The target is an HTH LytTR-type domain-containing protein from Flavobacteriaceae.

Target sequence: MTISGKNKSETLKIFESDFVFAKAQQNYVDVYYKTEIGIEQKTFRNTLSNIMKQLPKAWQVHRSYLVNLDYLTSLEGNARKRFMRISETEETIPISQVYYEALHKRLSN

Starting nanobody, with residues numbered sequentially along the chain: QVQLVESGGGLVQVGGSLRLSCVVSGSVNSHSAMGWYRQAPGKRREMVADIGVAGRTTYAGSVKGRFTISRDNAKKTSYLQMNNVKPEDTGVYYCRLYPSDGYWGQGTQVTVSS

Folding the sequences together gives this model.
């Protein structure tokens, strides 16, 4: 699959299974993906919503985060602070309450 | 305070089948990845199979096509179906709960005999 920003010269070609997570910062989205040597990151000038449309395996868990659930290793925390851990990185990913119930139902089966 | 209890180990003949179970109890987070490891005498503990929270499975090459990991999230249980077992499958099988290195069961012995 191909991921691009609003600047068409910014492109990334990866397999769907290589997408790990994405993080929004203002007008930019950092996309993290698996390679032979580990996790790499590419930054796109775009919105999280537009990037998500290009990522078939993306699941939104926070207003600023998309995750490939295939990499999910644990859901942690409590009603005041929920987060997840994913394989391939030490980074924890916050889960907004707005997204938690749908995520929890998706994972309960 | 988390406990992992393996069961289903025992003696099995070459080419036979065995099903291992691992039940997680105690105060754990709602969802964690689970795995099975094994250790043969004189060897290091090695990964056999993992299953992610969303159900993705990963297998060691030596067991791919013969073993199947599954989970029942409602029962907090992981299963390892061992089919067409070989003498090299003999060892102590350990259940693991991610992400911590510290959450292991006590192990269940599997012995493959001719």
């Amino acid at each position: 699959m191909t991921i691009s920003g609003k600047n068409k010269s910014e492109t990334l070609k990866i397999f769907e299974s290589d997408f790990v997570f994405a993080k929004a910062q203002q007008n930019y989205v950092d996309v993290y993906y698996k390679t032979e040597i580990g996790i790499e990151q590419k930054t796109f000038r775009n919105t999280l919503s537009n990037i998500m449309k290009q990522l078939p395996k993306a699941w939104q868990v926070h207003r600023s985060y998309l995750v490939n659930l295939d990499y999910l290793t644990s859901l942690e925390g409590n009603a005041r602070k929920r987060f997840m851990r994913i394989s391939e990185t030490e980074e924890t990913i916050p889960i907004s309450q707005v997204y938690y119930e749908a995520l929890h139902k998706r994972l309960s089966n | 305070q988390v406990q992992l209890v393996e069961s289903g180990g025992g003696l099995v003949q070459v080419g036979g089948s065995l099903r291992l179970s691992c039940v997680v109890s105690g105060s754990v987070n709602s969802h964690s990845a689970m795995g099975w490891y094994r250790q043969a005498p004189g060897k290091r503990r090695e990964m056999v199979a993992d299953i992610g929270v969303a159900g993705r499975t990963t297998y060691a090459g030596s067991v791919k096509g013969r073993f199947t990991i599954s989970r029942d999230n409602a029962k907090k249980t992981s299963y390892l179906q061992m089919n067409n077992v070989k003498p090299e499958d003999t060892g102590v099988y350990y259940c693991r709960l991610y992400p911590s290195d510290g959450y292991w069961g006590q192990g269940t012995q599997v012995t493959v005999s001719s």

All structures and binding outcomes here were predicted computationally, and none was measured in an assay.

## Design 1: S30T and V53Y

The first design combined S30T in CDR1 with V53Y in CDR2. The starting nanobody, the initial incumbent, had no reliably modelled position on the target, so neither original residue had assignable contacts. The pair was predicted to be deleterious and was dropped. The variant's placement was also uncertain, leaving no structural explanation.

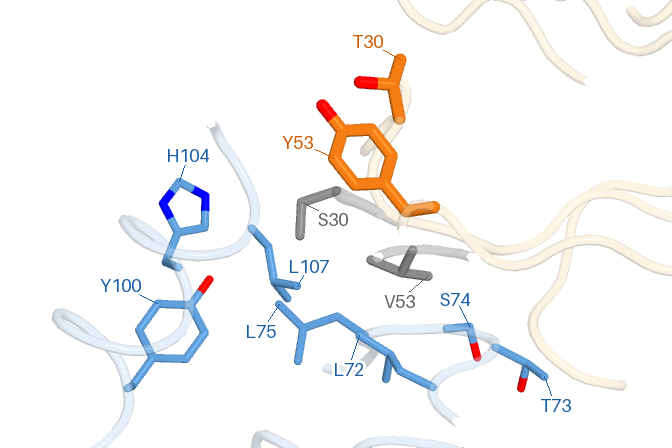
S30T and V53Y near target L72 to L75, with old side chains in gray, new ones in orange and target residues in blue. Only one of the repeated predictions is pictured each time, with dashes for its possible hydrogen bonds; the discussion ignores those that don't recur across predictions.

## Design 2: S30R

The same CDR1 serine, still without defined partners, was changed on its own to a long, positively charged arginine. Predicted binding was reduced, and the starting sequence remained the incumbent. Again, no dependable complex emerged to show why.

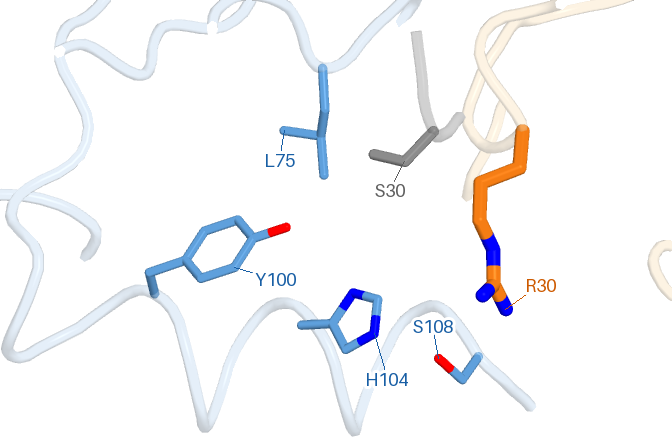
S30R with target L75, Y100, H104 and S108.

## Design 3: P99R

P99R replaced a CDR3 proline whose contacts were likewise unknown. The mutation was predicted to be beneficial and was carried forward. The nanobody now had a defined placement, with R99 lying against target E76 on a strand. A positive side chain plausibly suited this acidic neighbor, although no salt bridge was seen, and removing proline may also have freed the loop's backbone.

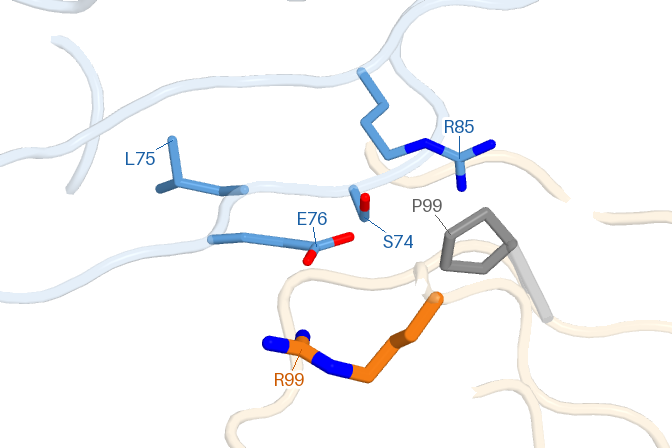
P99R with target S74, L75, E76 and R85.

## Design 4: S32N and A54L

In CDR1, S32N altered a serine that only grazed target T73 and S74. In CDR2, A54L enlarged an alanine resting on target L69. This design was more likely to bind, by the model, and became the incumbent.

N32 remained peripheral, whereas L54 reached both L69 and L107, two helical leucines of the target. Binder R56 gained contact with target Y71, and binder V53 lost contact with L107. Bridging the leucines offered a plausible hydrophobic gain, but this design alone could not separate the mutations.

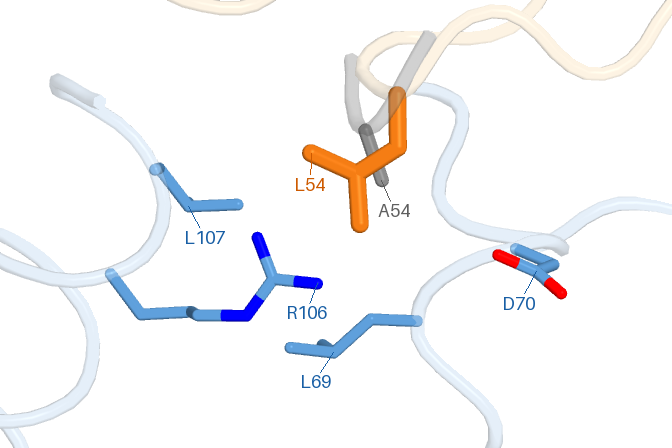
A54L with target L69, D70, R106 and L107.

## Design 5: R56D

R56D reversed the charge of a CDR2 arginine that lay against target D70 and Y71, close to the like-charged target K34. The change was predicted to be strongly harmful and was discarded. The nanobody could no longer be placed with confidence. Aspartate might have suited K34, but it was probably too short to cover Y71 and brought negative charge toward D70.

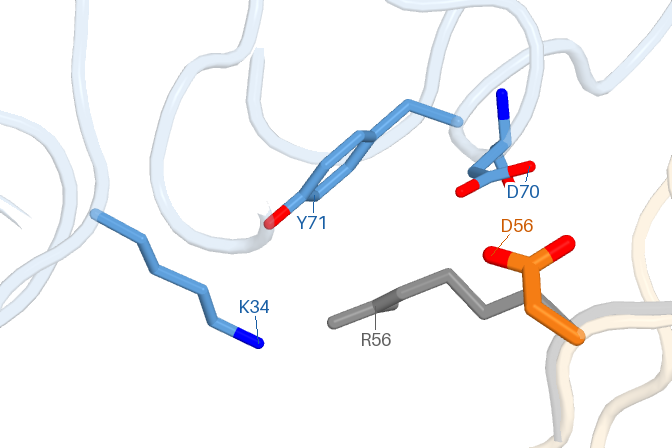
R56D, laid onto the earlier design's pose, with target K34, D70 and Y71.

## Design 6: H31Y and Y98L

H31Y changed a CDR1 histidine that formed a backbone-to-backbone hydrogen bond with target L75 and contacted L75 and L107. Y98L changed a CDR3 tyrosine in marginal contact with target T73 and S74. Predicted binding was improved, and both mutations entered the incumbent.

Y31 kept the histidine's interactions and added target H104, while binder N29 gained a hydrogen bond to the L75 backbone. L98 stayed marginal. The larger ring may have better filled the space between the target's strand and helix, though Y98L could also have contributed.

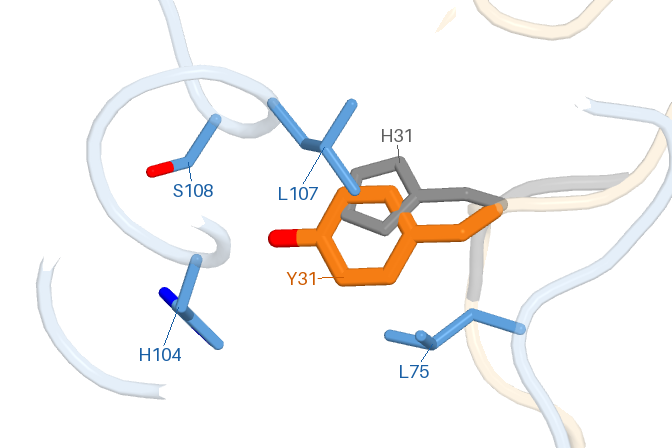
H31Y with target L75, H104, L107 and S108.

## Design 7: L54A

L54A returned the CDR2 leucine spanning target L69 and L107 to alanine. The reversion was predicted to be deleterious, so leucine stayed. A54 merely brushed target L69 and D70 and did not reach L107. This single change supported the inference that a sizeable hydrophobic side chain was useful here.

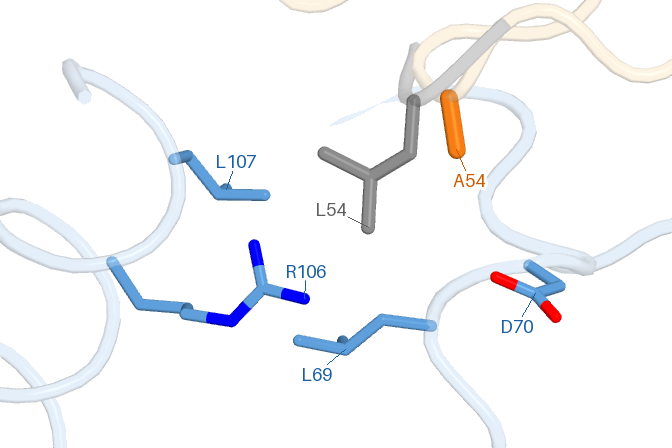
L54A with target L69, D70, R106 and L107.

## Design 8: G52D and L54K

Two charges were introduced into CDR2: G52D at a glycine that scarcely met target L72, and L54K at the leucine contacting target L69 and L107. Predicted binding was greatly reduced, and the incumbent was retained. No reliable binding arrangement remained. Burying charge against largely nonpolar surface was a likely cost, but either mutation could have dominated.

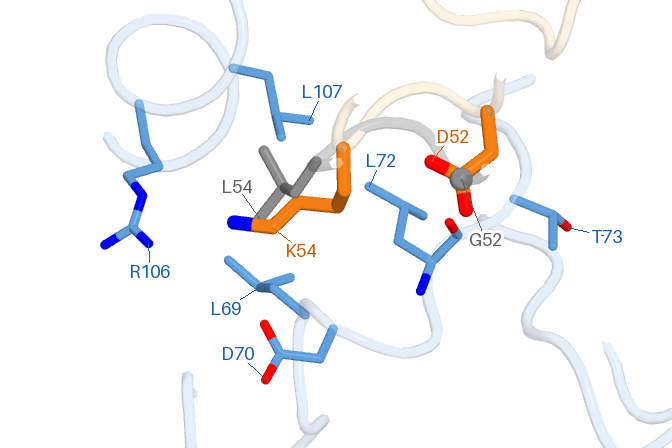
G52D and L54K with target L69, D70, L72, T73, R106 and L107.

## Design 9: S100G

S100G removed the side chain of a CDR3 serine that hydrogen-bonded to target E76 through both its backbone and its hydroxyl. The variant was less likely to bind, by the model, and was not kept.

G100 retained only the backbone bond. Binder R99 gained a hydrogen bond to the target L75 backbone, and binder D101 no longer sat near E76, but binder V53 lost its backbone bond with target L72. The missing hydroxyl was a probable cause, perhaps compounded by glycine's flexibility.

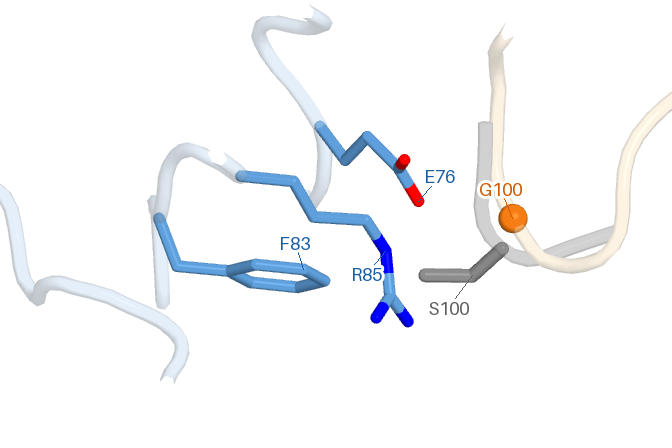
S100G with target E76, F83 and R85.

## Design 10: N32K and R56Y

N32K lengthened the CDR1 residue at the fringe of target T73 and S74. R56Y replaced the CDR2 arginine, which contacted target D70 and Y71 near K34 and, in this incumbent, formed a salt bridge with target E88. Together they were predicted to be highly deleterious and were rejected.

K32 formed a salt bridge with target E76, but binder R99 and S100 lost their contacts with that glutamate, R99 shifting to target T73 and S74. Y56 kept only D70, and binder L54 added target R106. The new salt bridge apparently came at the expense of the CDR3 interactions, although the losses at position 56 may have mattered as much.

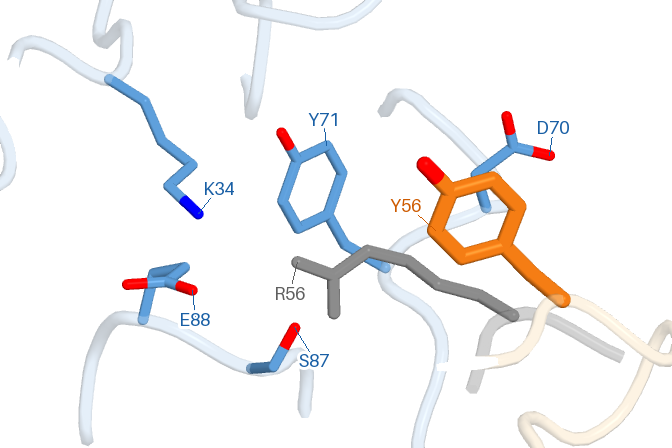
R56Y with target K34, D70, Y71, S87 and E88.

## Design 11: S100A

The CDR3 serine with two hydrogen bonds to target E76 was next changed to alanine. S100A was predicted to be harmful, leaving the incumbent in place. The backbone bond survived and the side-chain bond disappeared, with no other contact changes. Since alanine lacks glycine's flexibility, the two substitutions together pointed to the hydroxyl as the useful feature.

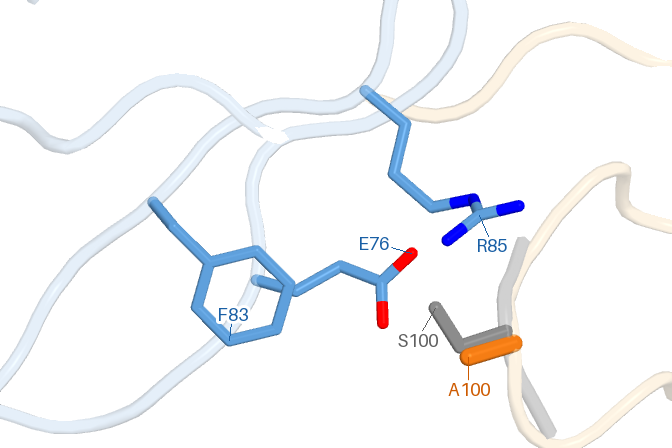
S100A with target E76, F83 and R85.

## Design 12: Y31V and R56K

Y31V shrank the CDR1 tyrosine contacting target L75, H104 and L107. R56K kept the positive charge of the CDR2 arginine beside target D70, Y71 and E88. Predicted binding was reduced, and neither mutation was adopted.

V31 preserved the interactions with L75 and L107 but missed H104. K56 contacted D70 and hydrogen-bonded to Y71, without the E88 salt bridge, and binder V53 lost its backbone bond with target L72. Any of these losses could have contributed.

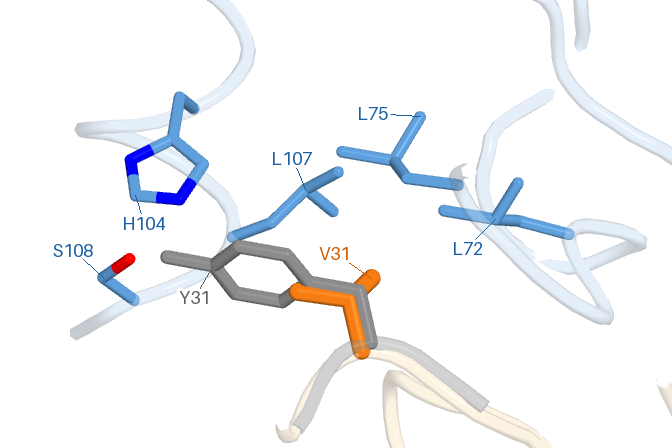
Y31V with target L72, L75, H104, L107 and S108.

## Design 13: L54R

L54R placed arginine at the CDR2 position bridging target L69 and L107. By the model, this nanobody was less likely to bind, and it was set aside. R54 still touched L69 and formed a salt bridge with target D70, but it lost L107 and approached the positive target R106. The ion pair apparently did not repay the lost hydrophobic contact and added repulsion.

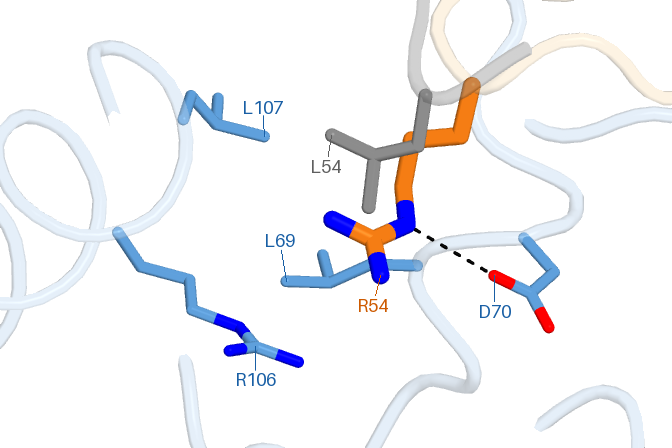
L54R with target L69, D70, R106 and L107.

## Design 14: Y31S and L98H

Y31S removed the CDR1 ring lying against target L75, H104 and L107, while L98H altered the CDR3 leucine that skimmed target T73 and S74. The combination was predicted to be very harmful, and the incumbent stood.

S31 kept its backbone bond and contact with L75 but reached neither helical residue. H98 remained peripheral, and binder D101 was no longer close to target E76. Losing the helix contacts was the most visible explanation, although an effect of L98H could not be excluded.

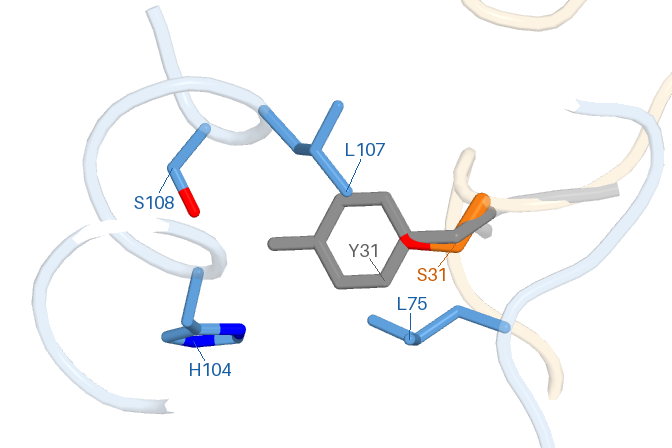
Y31S with target L75, H104, L107 and S108.

## Design 15: N32S and L54R

N32S restored the original CDR1 serine at the edge of target T73 and S74, and L54R again replaced the leucine contacting target L69 and L107. Predicted binding was sharply reduced, so both were discarded.

R54 behaved as in design 13, pairing with target D70 near R106, and S32 made the same faint contacts as asparagine. The larger penalty than with L54R alone suggested a role for N32 that the contacts did not explain.

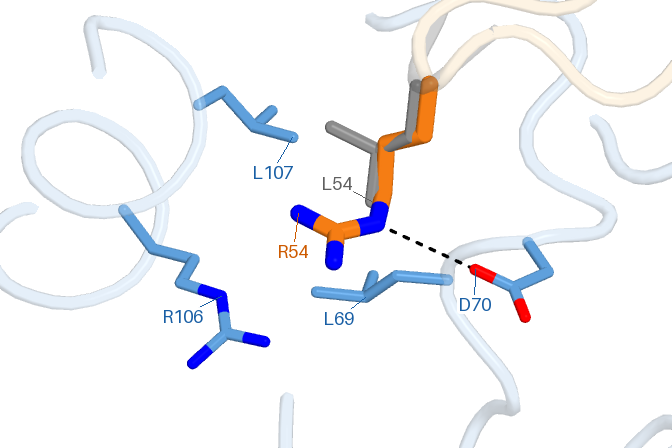
L54R with target L69, D70, R106 and L107.

## Design 16: L98A and S100A

Two CDR3 residues became alanine: L98, only lightly touching target T73 and S74, and S100, doubly hydrogen-bonded to target E76. The pair was predicted to be strongly deleterious and was not carried forward.

A100 lacked the side-chain bond, A98 remained marginal, and binder D101 was no longer near E76. Because the penalty exceeded that of S100A alone, L98 may have supported the loop's shape; its target contacts offered no explanation.

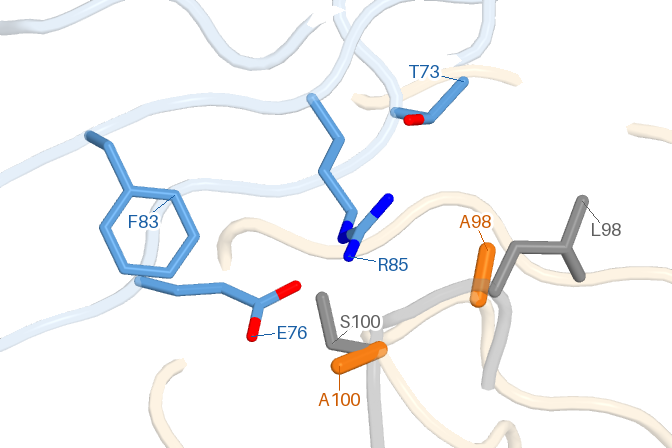
L98A and S100A with target T73, E76, F83 and R85.

## Design 17: G52L

G52L added a branched hydrophobic side chain to the CDR2 glycine that had only slight contact with target L72. The mutation was predicted to be helpful, and this design became the incumbent. L52 settled against target Y71, and binder R56 gained a hydrogen bond to the same tyrosine. Leucine probably filled unused space beside the aromatic ring and may have helped position the arginine.

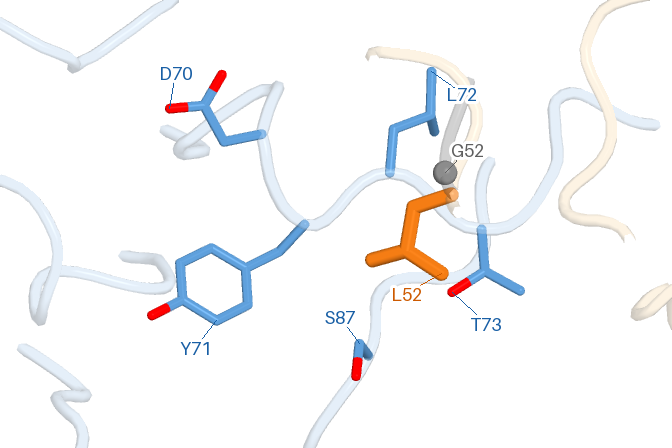
G52L with target D70, Y71, L72, T73 and S87.

## Design 18: R56M and R99H

R56M replaced the CDR2 arginine that sat near target K34, contacted D70 and Y71, and hydrogen-bonded to Y71. R99H replaced the CDR3 arginine lying against target E76. Predicted binding was reduced, and both arginines were retained.

M56 kept only its packing against Y71. H99 still contacted E76, while binder D101 was no longer close to it. Weaker polar interactions near target D70, Y71 or E76 could account for the result, but the mutations were not separated.

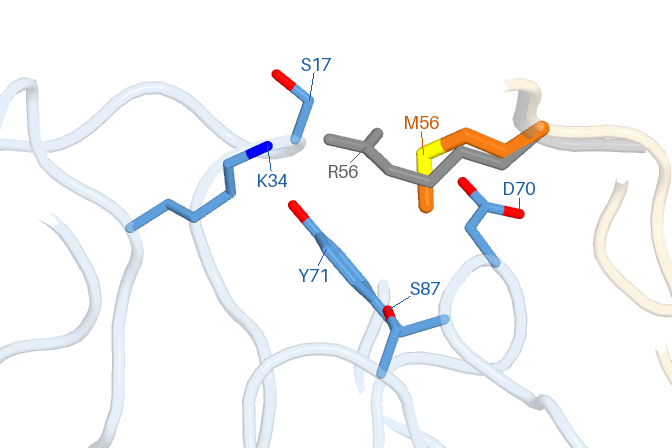
R56M with target K34, D70, Y71 and S87.

## Design 19: R99N and S100P

R99N and S100P changed the adjacent CDR3 residues that engaged target E76, one by packing and the other by two hydrogen bonds. The variant was far less likely to bind, by the model, and the incumbent was kept.

N99 only brushed target S74 and R85, P100 made no consistent contact, and binder D101 also left the vicinity of E76. Proline has neither a hydroxyl nor a backbone NH to donate, and asparagine is short and neutral, so the loop probably lost its hold on the glutamate.

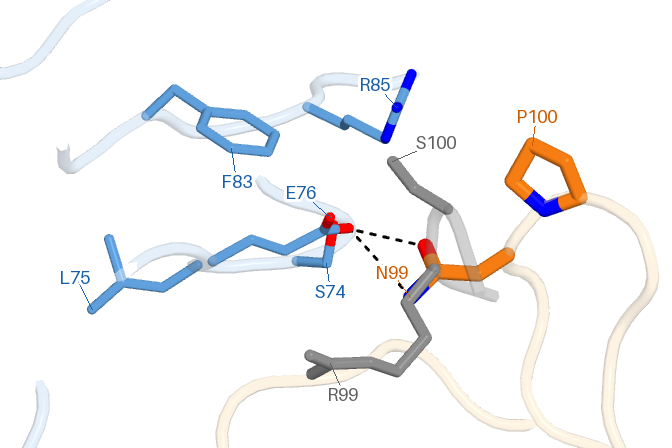
R99N and S100P with target S74, L75, E76, F83 and R85.

## What the predictions favored

Design 17 was the best overall, carrying H31Y, S32N, G52L, A54L, Y98L and P99R. It had a confidently modelled interface and much better predicted binding than the starting nanobody.

Final sequence: QVQLVESGGGLVQVGGSLRLSCVVSGSVNSYNAMGWYRQAPGKRREMVADILVLGRTTYAGSVKGRFTISRDNAKKTSYLQMNNVKPEDTGVYYCRLLRSDGYWGQGTQVTVSS

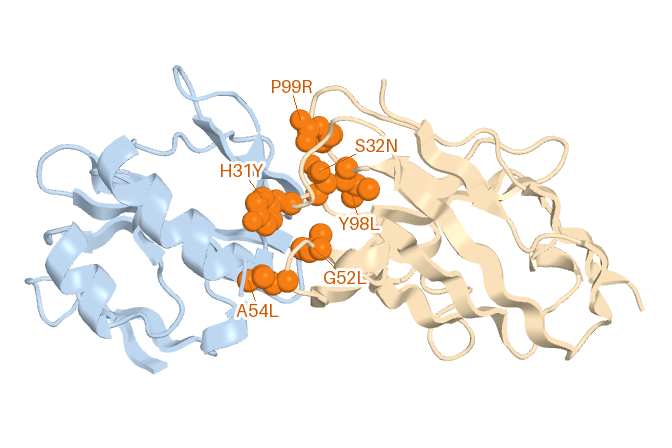
The whole final complex, with the target in pale blue, the binder in pale orange and side chains differing from the start as orange spheres.

The predictions favored a binder that paired its backbone with target L72 to L75, through V53, A33 and Y31, with N29 adding a hydrogen bond to the L75 backbone. Around this pairing they favored hydrophobic bulk: leucine at binder position 54 across target L69 and L107, leucine at 52 against Y71, and an aromatic ring at 31 reaching L75, H104 and L107, though that position was never changed alone.

Polar contacts completed the interface. Arginine was preferred at binder position 56, beside target D70 and Y71, and at 99, beside E76, which also accepted hydrogen bonds from the backbone and hydroxyl of binder S100. N32 and L98 appeared worth keeping despite their slight contacts.

The predictions argued against small or charged residues at binder position 54, an acidic residue at 56 and removal of the hydroxyl at 100. They also disfavored designs that gained a salt bridge while giving up the hydrophobic contact with target L107 or the hydrogen bonds to target E76.